# Fitting a helical minibinder to a bacterial protein

A phenylalanine sits on a loop of the target, between an isoleucine and a proline. Beside this nonpolar stretch, helices present a tryptophan and a mix of charged side chains. The target is a bacterial nucleotidyltransferase substrate binding protein like protein, and the design facing it is a 77-residue minibinder.

Target sequence: MLQKIHDKLEKLEKALEKLEFMLSKGIDKDRAYIDSSIQRFEFVFELFWKSLKAFLEYVGKPAIFPRQIFEEAYKGNLIDEEKTWLQMMKDRNQISHSYDESLADDIYNNIKTYLPILKGTFSKLKSLETDLVTNK

Starting binder: SEEELRRKMEETRERAKNPKELTDAELAEFYAVAFKLVDTVGDEKKDFDAFHDLAEEIEERGSKRLEAAVYKALAAL

Folding the sequences together gives this model.
Amino acid sequence: MLQKIHDKLEKLEKALEKLEFMLSKGIDKDRAYIDSSIQRFEFVFELFWKSLKAFLEYVGKPAIFPRQIFEEAYKGNLIDEEKTWLQMMKDRNQISHSYDESLADDIYNNIKTYLPILKGTFSKLKSLETDLVTNK
Amino acid sequence: SEEELRRKMEETRERAKNPKELTDAELAEFYAVAFKLVDTVGDEKKDFDAFHDLAEEIEERGSKRLEAAVYKALAAL
């Protein structure tokens, strides 16, 4: 259980670093930076719900639906706000169904606003993992 | 097993393209496969896409009976 959480947070840290790096490059004429940033965000989002799910399992509150995971994570103080995470899920699902440059631009701008929340949540989860290890 | 889940996931990805065509029983079973795969071993975009497409259809139907069928299907895996 604790090893599962550790492994997921290790992958999440690396994925988040790559997303932050791509966002720092800005926008290029060929849209490669936008497209890469969106793809990295999709992967970061999936690693976050897996990490939240692993924490919920550890505390005995398993959830099997994506919306349910964010609702339970908020109740358990794993995340500070539910609405932003549900909006992230909506954005991830919208872009996966079709490519539309206007939609991609909107989602890219949203990702820039999500990044501080993603980083803050990762730091919180990492601190919680450390507390679990040291209290054992 | 991981090998068995990956084999089942190929069919699941195909069926997830048209989730509205699935019966509640089929939807519950394919969702359980997708959930188990992405929870354990799945790390490809197409696995995540199929999982979320099935989850959206489950949410859209809003059926407690369907939710119970999902829990039953997961227990059988």

Every structure and binding outcome described here is a computational prediction, with nothing measured.

At the start, binder helices 2, 3 and 4 surround the target's Ile64, Phe65 and Pro66, while helix 3 also reaches the target's Glu46, Arg67 and Arg92. Each round changes the parent sequence, meaning the best design so far, and only an improvement is carried forward.

## Binder helices 2 and 3

Round 1. What happens with V41L and K46E? The binder's Val41 in helix 2 and Lys46 in helix 3 have no lasting contact with the target.

Result: The pair is computed to be favorable, and both changes enter the parent sequence. Neither Leu41 nor Glu46 settles against the target, so direct contacts do not explain the gain, and neither change can be credited alone.

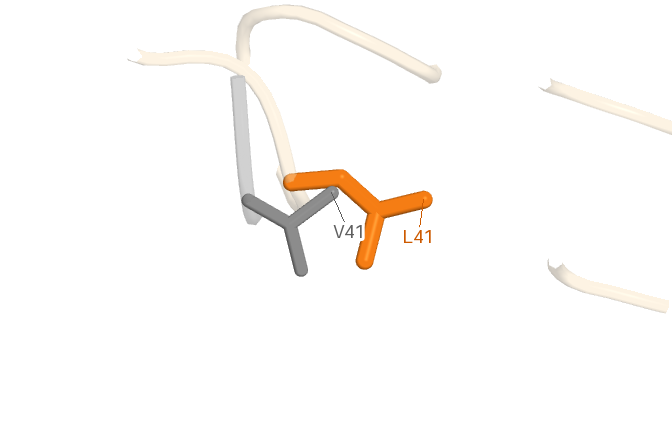
V41L, with the old side chain in gray and the new one in orange; target residues, blue in these close-ups, are too distant to appear here. In every panel, a dashed line is a polar contact in that particular model; the text follows the consensus of the predictions, so the two can differ.

Round 2. The binder's Asp49 and Glu59, both in helix 3, form salt bridges with the target's Arg92 and Arg67, respectively. How do D49G and E59R fare?

Result: This variant is expected to be a much weaker binder. Gly49 only grazes the target's Asn93 and Ser96, and Arg59 puts a positive charge beside Arg67. Losing both salt bridges is a likely cause, though glycine may also loosen the helix.

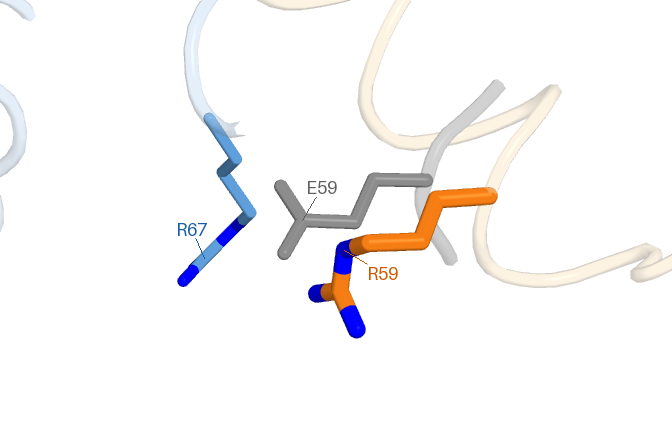
E59R beside the target's Arg67.

Round 3. What does F51Q do to helix 3, where the binder's Phe51 rests against the target's Trp49 and Pro66?

Result: The change is computed to be strongly unfavorable. The binder can no longer be placed reliably on the target, so the contacts of Gln51 are unknown. The phenyl ring probably fills a nonpolar space that a polar amide suits poorly.

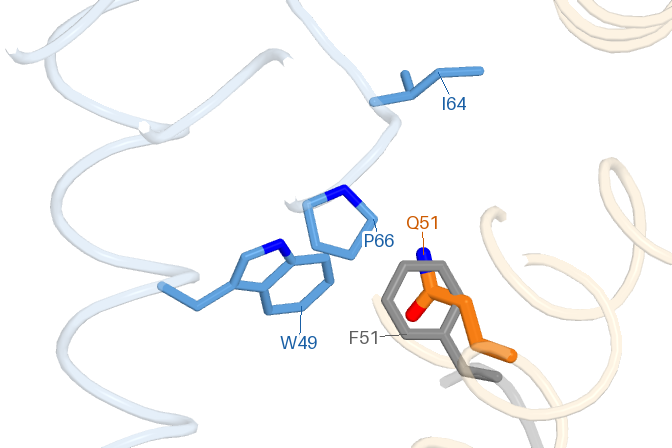
F51Q with the target's Trp49, Ile64 and Pro66.

## Around the target's Ile64 and Phe65

Round 4. In binder helix 4, Tyr71 and Leu74 both lie against the target's Ile64. What follows from Y71S and L74E?

Result: Together they are expected to hurt badly. Ser71 hardly reaches Ile64, while Glu74 still touches it but brings a charge to a hydrocarbon surface. Poorer nonpolar cover for Ile64 is a reasonable explanation, with the share of each change unknown.

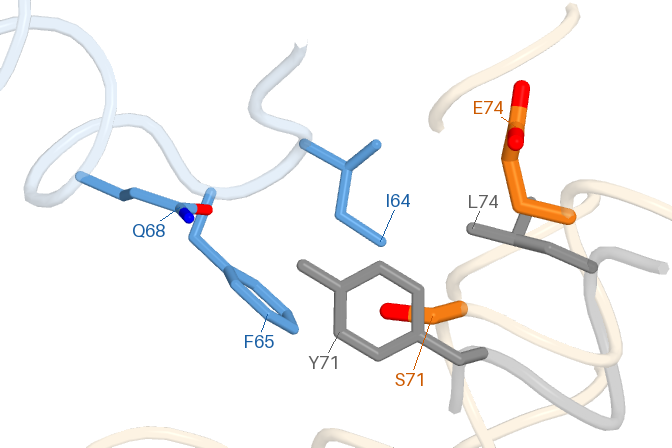
Y71S and L74E near the target's Ile64, Phe65 and Gln68.

Round 5. How does the design respond to I58A, given that Ile58 in binder helix 3 touches the target's Phe65?

Result: Predicted binding is about the same, and the parent sequence stays. Ala58 still meets Phe65. The binder's Tyr31 and Glu59 pick up contacts in this region as its Val70 and Leu74 lose theirs, which suggests that the neighbors can rearrange around a smaller side chain.

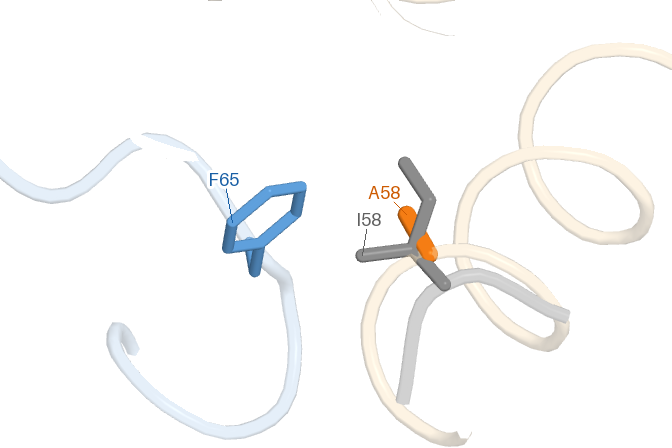
I58A next to the target's Phe65.

Round 6. Phe35 in binder helix 2 sits against the target's Lys53 and Ile64. What comes of adding a hydroxyl with F35Y?

Result: The change is computed to be roughly neutral and is not kept. Tyr35 retains those contacts, touches the target's Trp49 and hydrogen bonds to Lys53. The new bond may do little more than replace bonds to water.

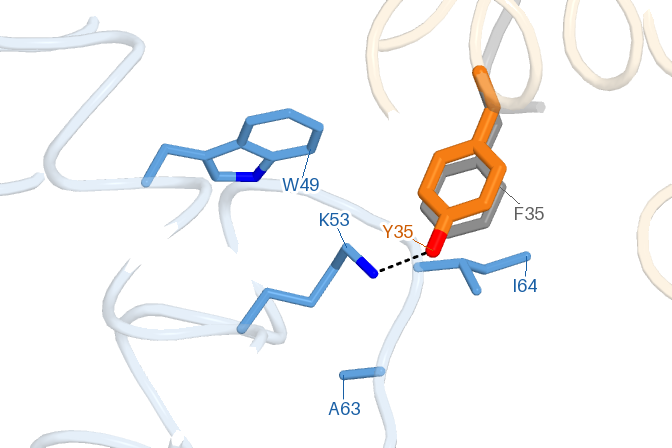
F35Y among the target's Trp49, Lys53, Ala63 and Ile64.

Round 7. What if these two binder residues trade places through F35I and I58F? In the parent sequence, Phe35 meets the target's Lys53 and Ile64, and Ile58 meets its Phe65.

Result: A much weaker binder is expected. Both new side chains touch Phe65, but the binder shifts on the target. Its Tyr31 loses a hydrogen bond to the Ile64 backbone, and its His52 and Ala55 leave the target's Pro66. A branched residue at 35, extra bulk at 58, or both may spoil the fit around the loop.

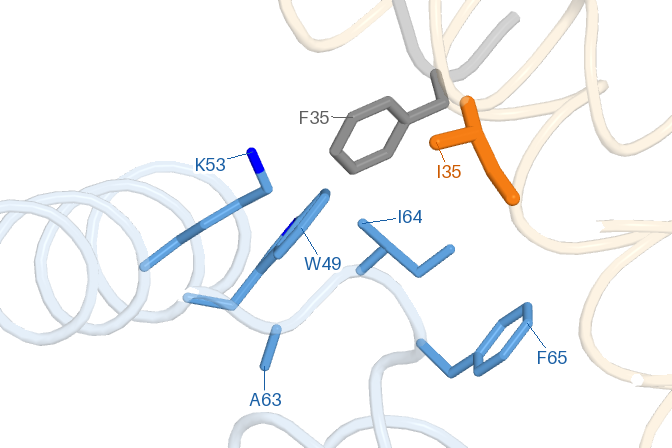
F35I with the target's Trp49, Lys53, Ala63, Ile64 and Phe65.

## Facing the target's Arg92 and Arg67

Round 8. The binder's Asp49 pairs with the target's Arg92. What is the effect of D49E, which keeps the charge and adds one methylene group?

Result: This single change is expected to hurt a great deal. Glu49 lies against the target's Ser96, and the salt bridge is gone. Negative charge alone is apparently insufficient here, and aspartate's length seems to put the carboxylate where Arg92 can meet it.

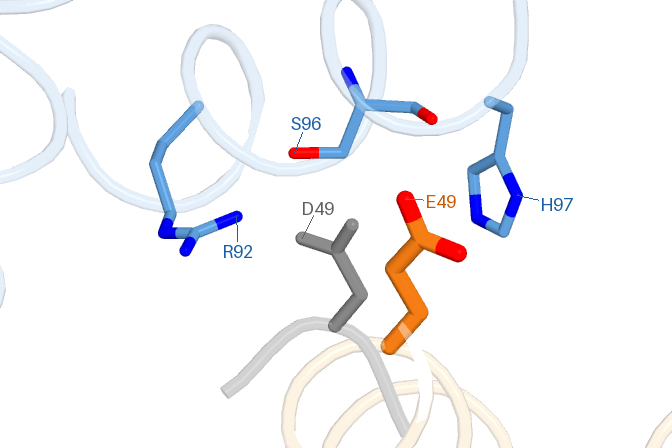
D49E near the target's Arg92, Ser96 and His97.

Round 9. How do E59Q and E67V play out? The binder's Glu59 forms a salt bridge with the target's Arg67, and Glu67 in binder helix 4 leans on the target's Phe65.

Result: The combination is computed to be unfavorable. Gln59 and Val67 touch the same partners, but the neutral amide cannot form a salt bridge. The binder's His52 also loses its hydrogen bond to the target's Glu46. The missing charge at 59 may contribute, although this round does not isolate it.

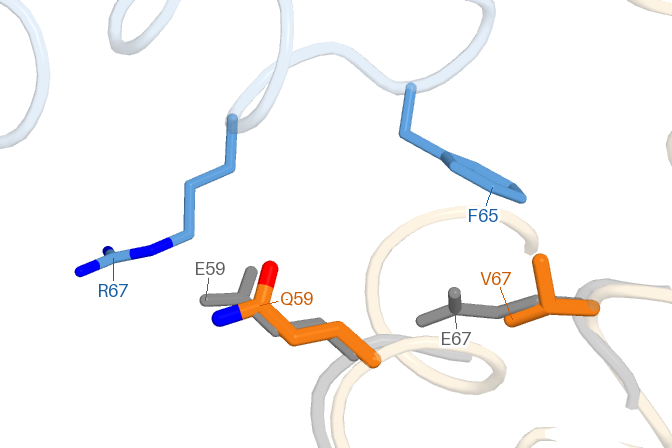
E59Q and E67V with the target's Phe65 and Arg67.

Round 10. What about E59D, which shortens the binder acid paired with the target's Arg67?

Result: The variant is expected to be a stronger binder, and E59D joins V41L and K46E in the parent sequence. Asp59 preserves the salt bridge, and the binder's Glu67 gains a hydrogen bond to the target's Gln68. A shorter, less flexible acid may hold Arg67 at a lower cost in freedom of movement. The binder's His52 loses touch with the target's Pro66, as in several unfavorable rounds, so that loss alone is unlikely to explain them.

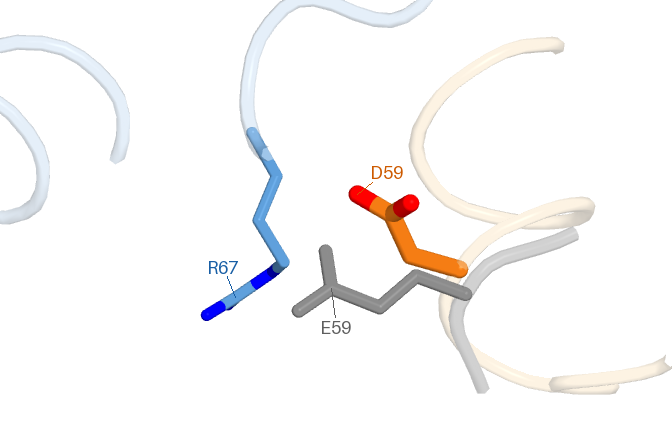
E59D beside the target's Arg67.

## Across the binding face

Round 11. The binder's Phe35 now touches the target's Trp49, Lys53 and Ile64, while Asp53 in binder helix 3 hydrogen bonds to the target's His97. Where do F35M and D53L lead?

Result: Little difference in binding is expected, so neither is adopted. Met35 reaches the same partners, and Leu53 trades the hydrogen bond for packing against the target's Ser96 and His97. Unless the two effects cancel, methionine can stand in for the ring and the hydrogen bond is replaceable.

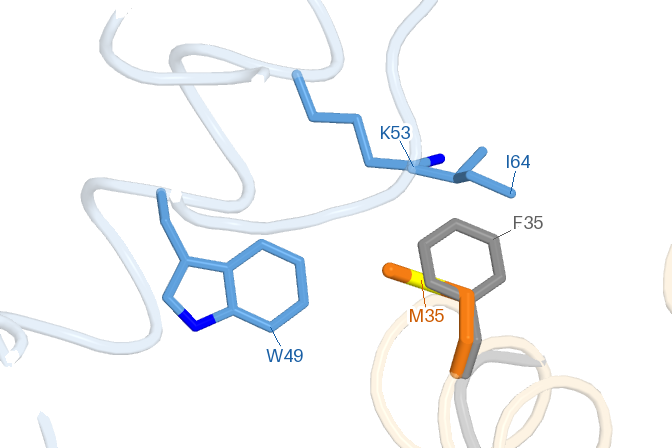
F35M among the target's Trp49, Lys53 and Ile64.

Round 12. What do E29R and V70S bring? Glu29 in binder helix 2 has no regular target partner, and Val70 in helix 4 touches the target's Phe65.

Result: The pair is computed to be about neutral, leaving the parent sequence as it is. Arg29 finds no partner either, and Ser70 still meets Phe65. Position 70 seems able to accept a small polar side chain.

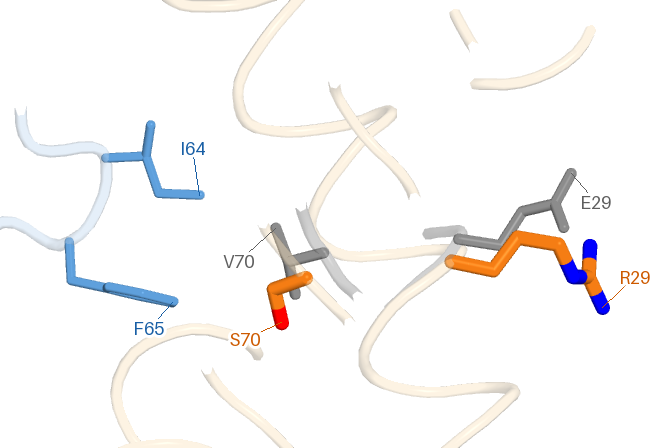
V70S and E29R, shown with the target's Ile64 and Phe65.

Round 13. The binder's Asp49 bridges to the target's Arg92, and binder Glu67 contacts the target's Phe65 and Gln68. How does D49E behave alongside E67A?

Result: These changes are computed to be highly unfavorable. Glu49 again leaves Arg92 for the target's Ser96, and Ala67 keeps Phe65 but cannot hydrogen bond to Gln68. The binder's His52 also comes away from the target's Glu46. Judging by round 8, D49E could be enough to cause the drop.

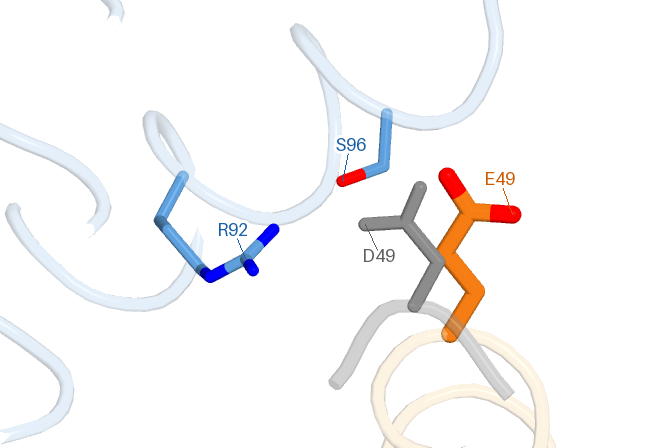
D49E with the target's Arg92 and Ser96.

## The target loop and the binder's helical bundle

Round 14. What happens with two longer side chains, A55M and V70M? Ala55 in binder helix 3 sits against the target's Pro66, and binder Val70 against the neighboring Phe65.

Result: The methionines are expected to hurt considerably. Met55 reaches the target's Met89 as well as Pro66, and Met70 stays on Phe65, but the binder's Ile58 loses contact with that ring. Crowding around the loop is plausible, from either change or both.

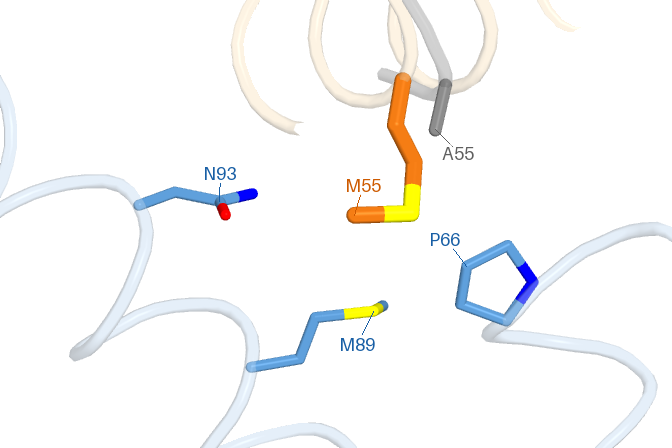
A55M near the target's Pro66, Met89 and Asn93.

Round 15. Tyr31 in binder helix 2 hydrogen bonds to the backbone of the target's Ile64 and rests on Phe65, while binder Leu74 touches Ile64. What is the outcome of Y31E with L74M?

Result: The design is expected to be a far weaker binder. No dependable bound arrangement emerges, so new contacts cannot be described. Losing the tyrosine's ring and hydroxyl is the more drastic chemical step, but L74M may contribute too.

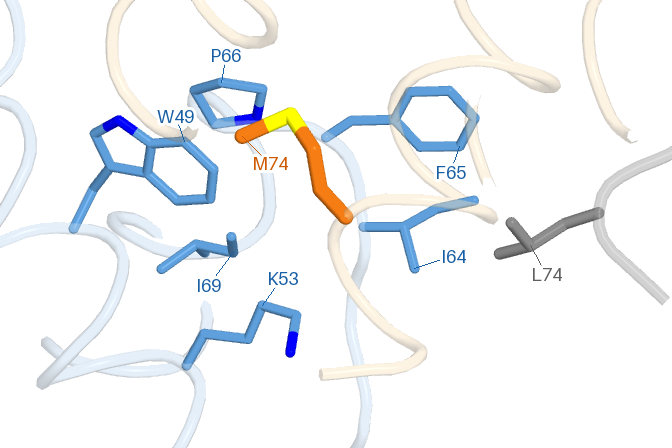
L74M, with the variant overlaid on the parent's pose, near the target's Trp49, Lys53, Ile64, Phe65, Pro66 and Ile69.

Round 16. How does T12V affect the design, when Thr12 in binder helix 1 has no persistent contact with the target?

Result: The change is computed to be unfavorable. Val12 does not engage the target either. Elsewhere, the binder's Glu67 loses its hydrogen bond to the target's Gln68, and binder His52 regains the target's Pro66. An indirect effect through the fold is possible, but the contacts give no clear cause.

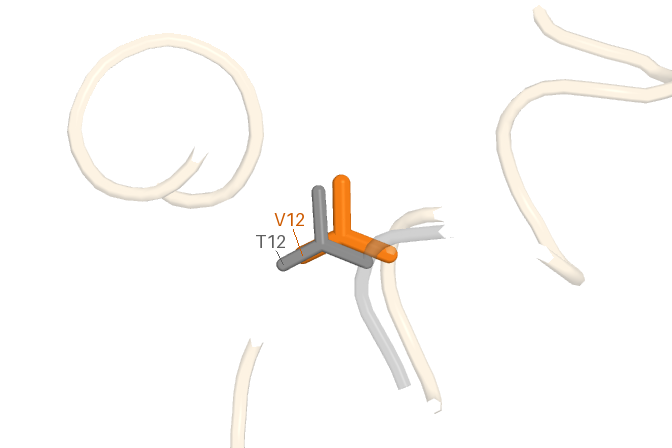
T12V, with no target residue near enough to be shown.

## The whole interface

The best design carries V41L, K46E and E59D. It is expected to be a much stronger binder than the starting design, and its interface is predicted with confidence.

Final binder: SEEELRRKMEETRERAKNPKELTDAELAEFYAVAFKLVDTLGDEKEDFDAFHDLAEEIDERGSKRLEAAVYKALAAL

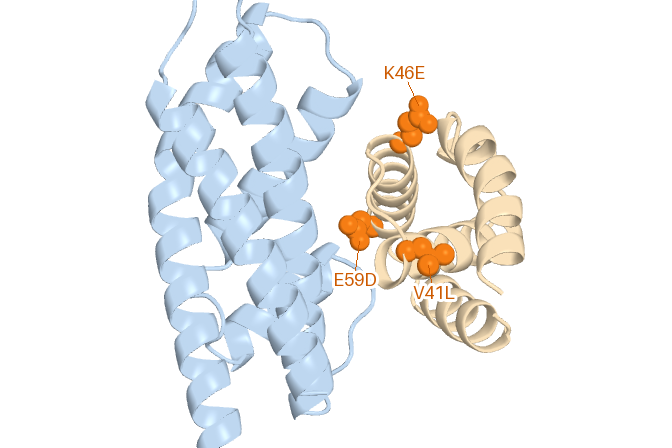
The final complex, with the target in pale blue, the binder in pale orange and the side chains that differ from the start as orange spheres.

The predictions favor a binder that fits nonpolar side chains around the target's Trp49, Ile64, Phe65 and Pro66. The ring of binder Phe51 has the clearest support. Tyr31, Tyr71 and Leu74 also look worth keeping, though their evidence comes from paired changes. Binder position 35 accepts phenylalanine, tyrosine or apparently methionine, and positions 58 and 70 tolerate smaller residues.

Opposite the target's Arg92 and Arg67, the predictions favor short acids, with aspartate preferred over glutamate at both binder positions 49 and 59. They also favor the binder's Leu41 and Glu46 as a pair, and Thr12 over valine, so positions without direct contacts deserve attention.

The computed outcomes argue against removing either of those acids, putting polar residues in place of Phe51 or the Tyr71 and Leu74 pair, and making combinations that add bulk at binder positions 55, 58 or 70.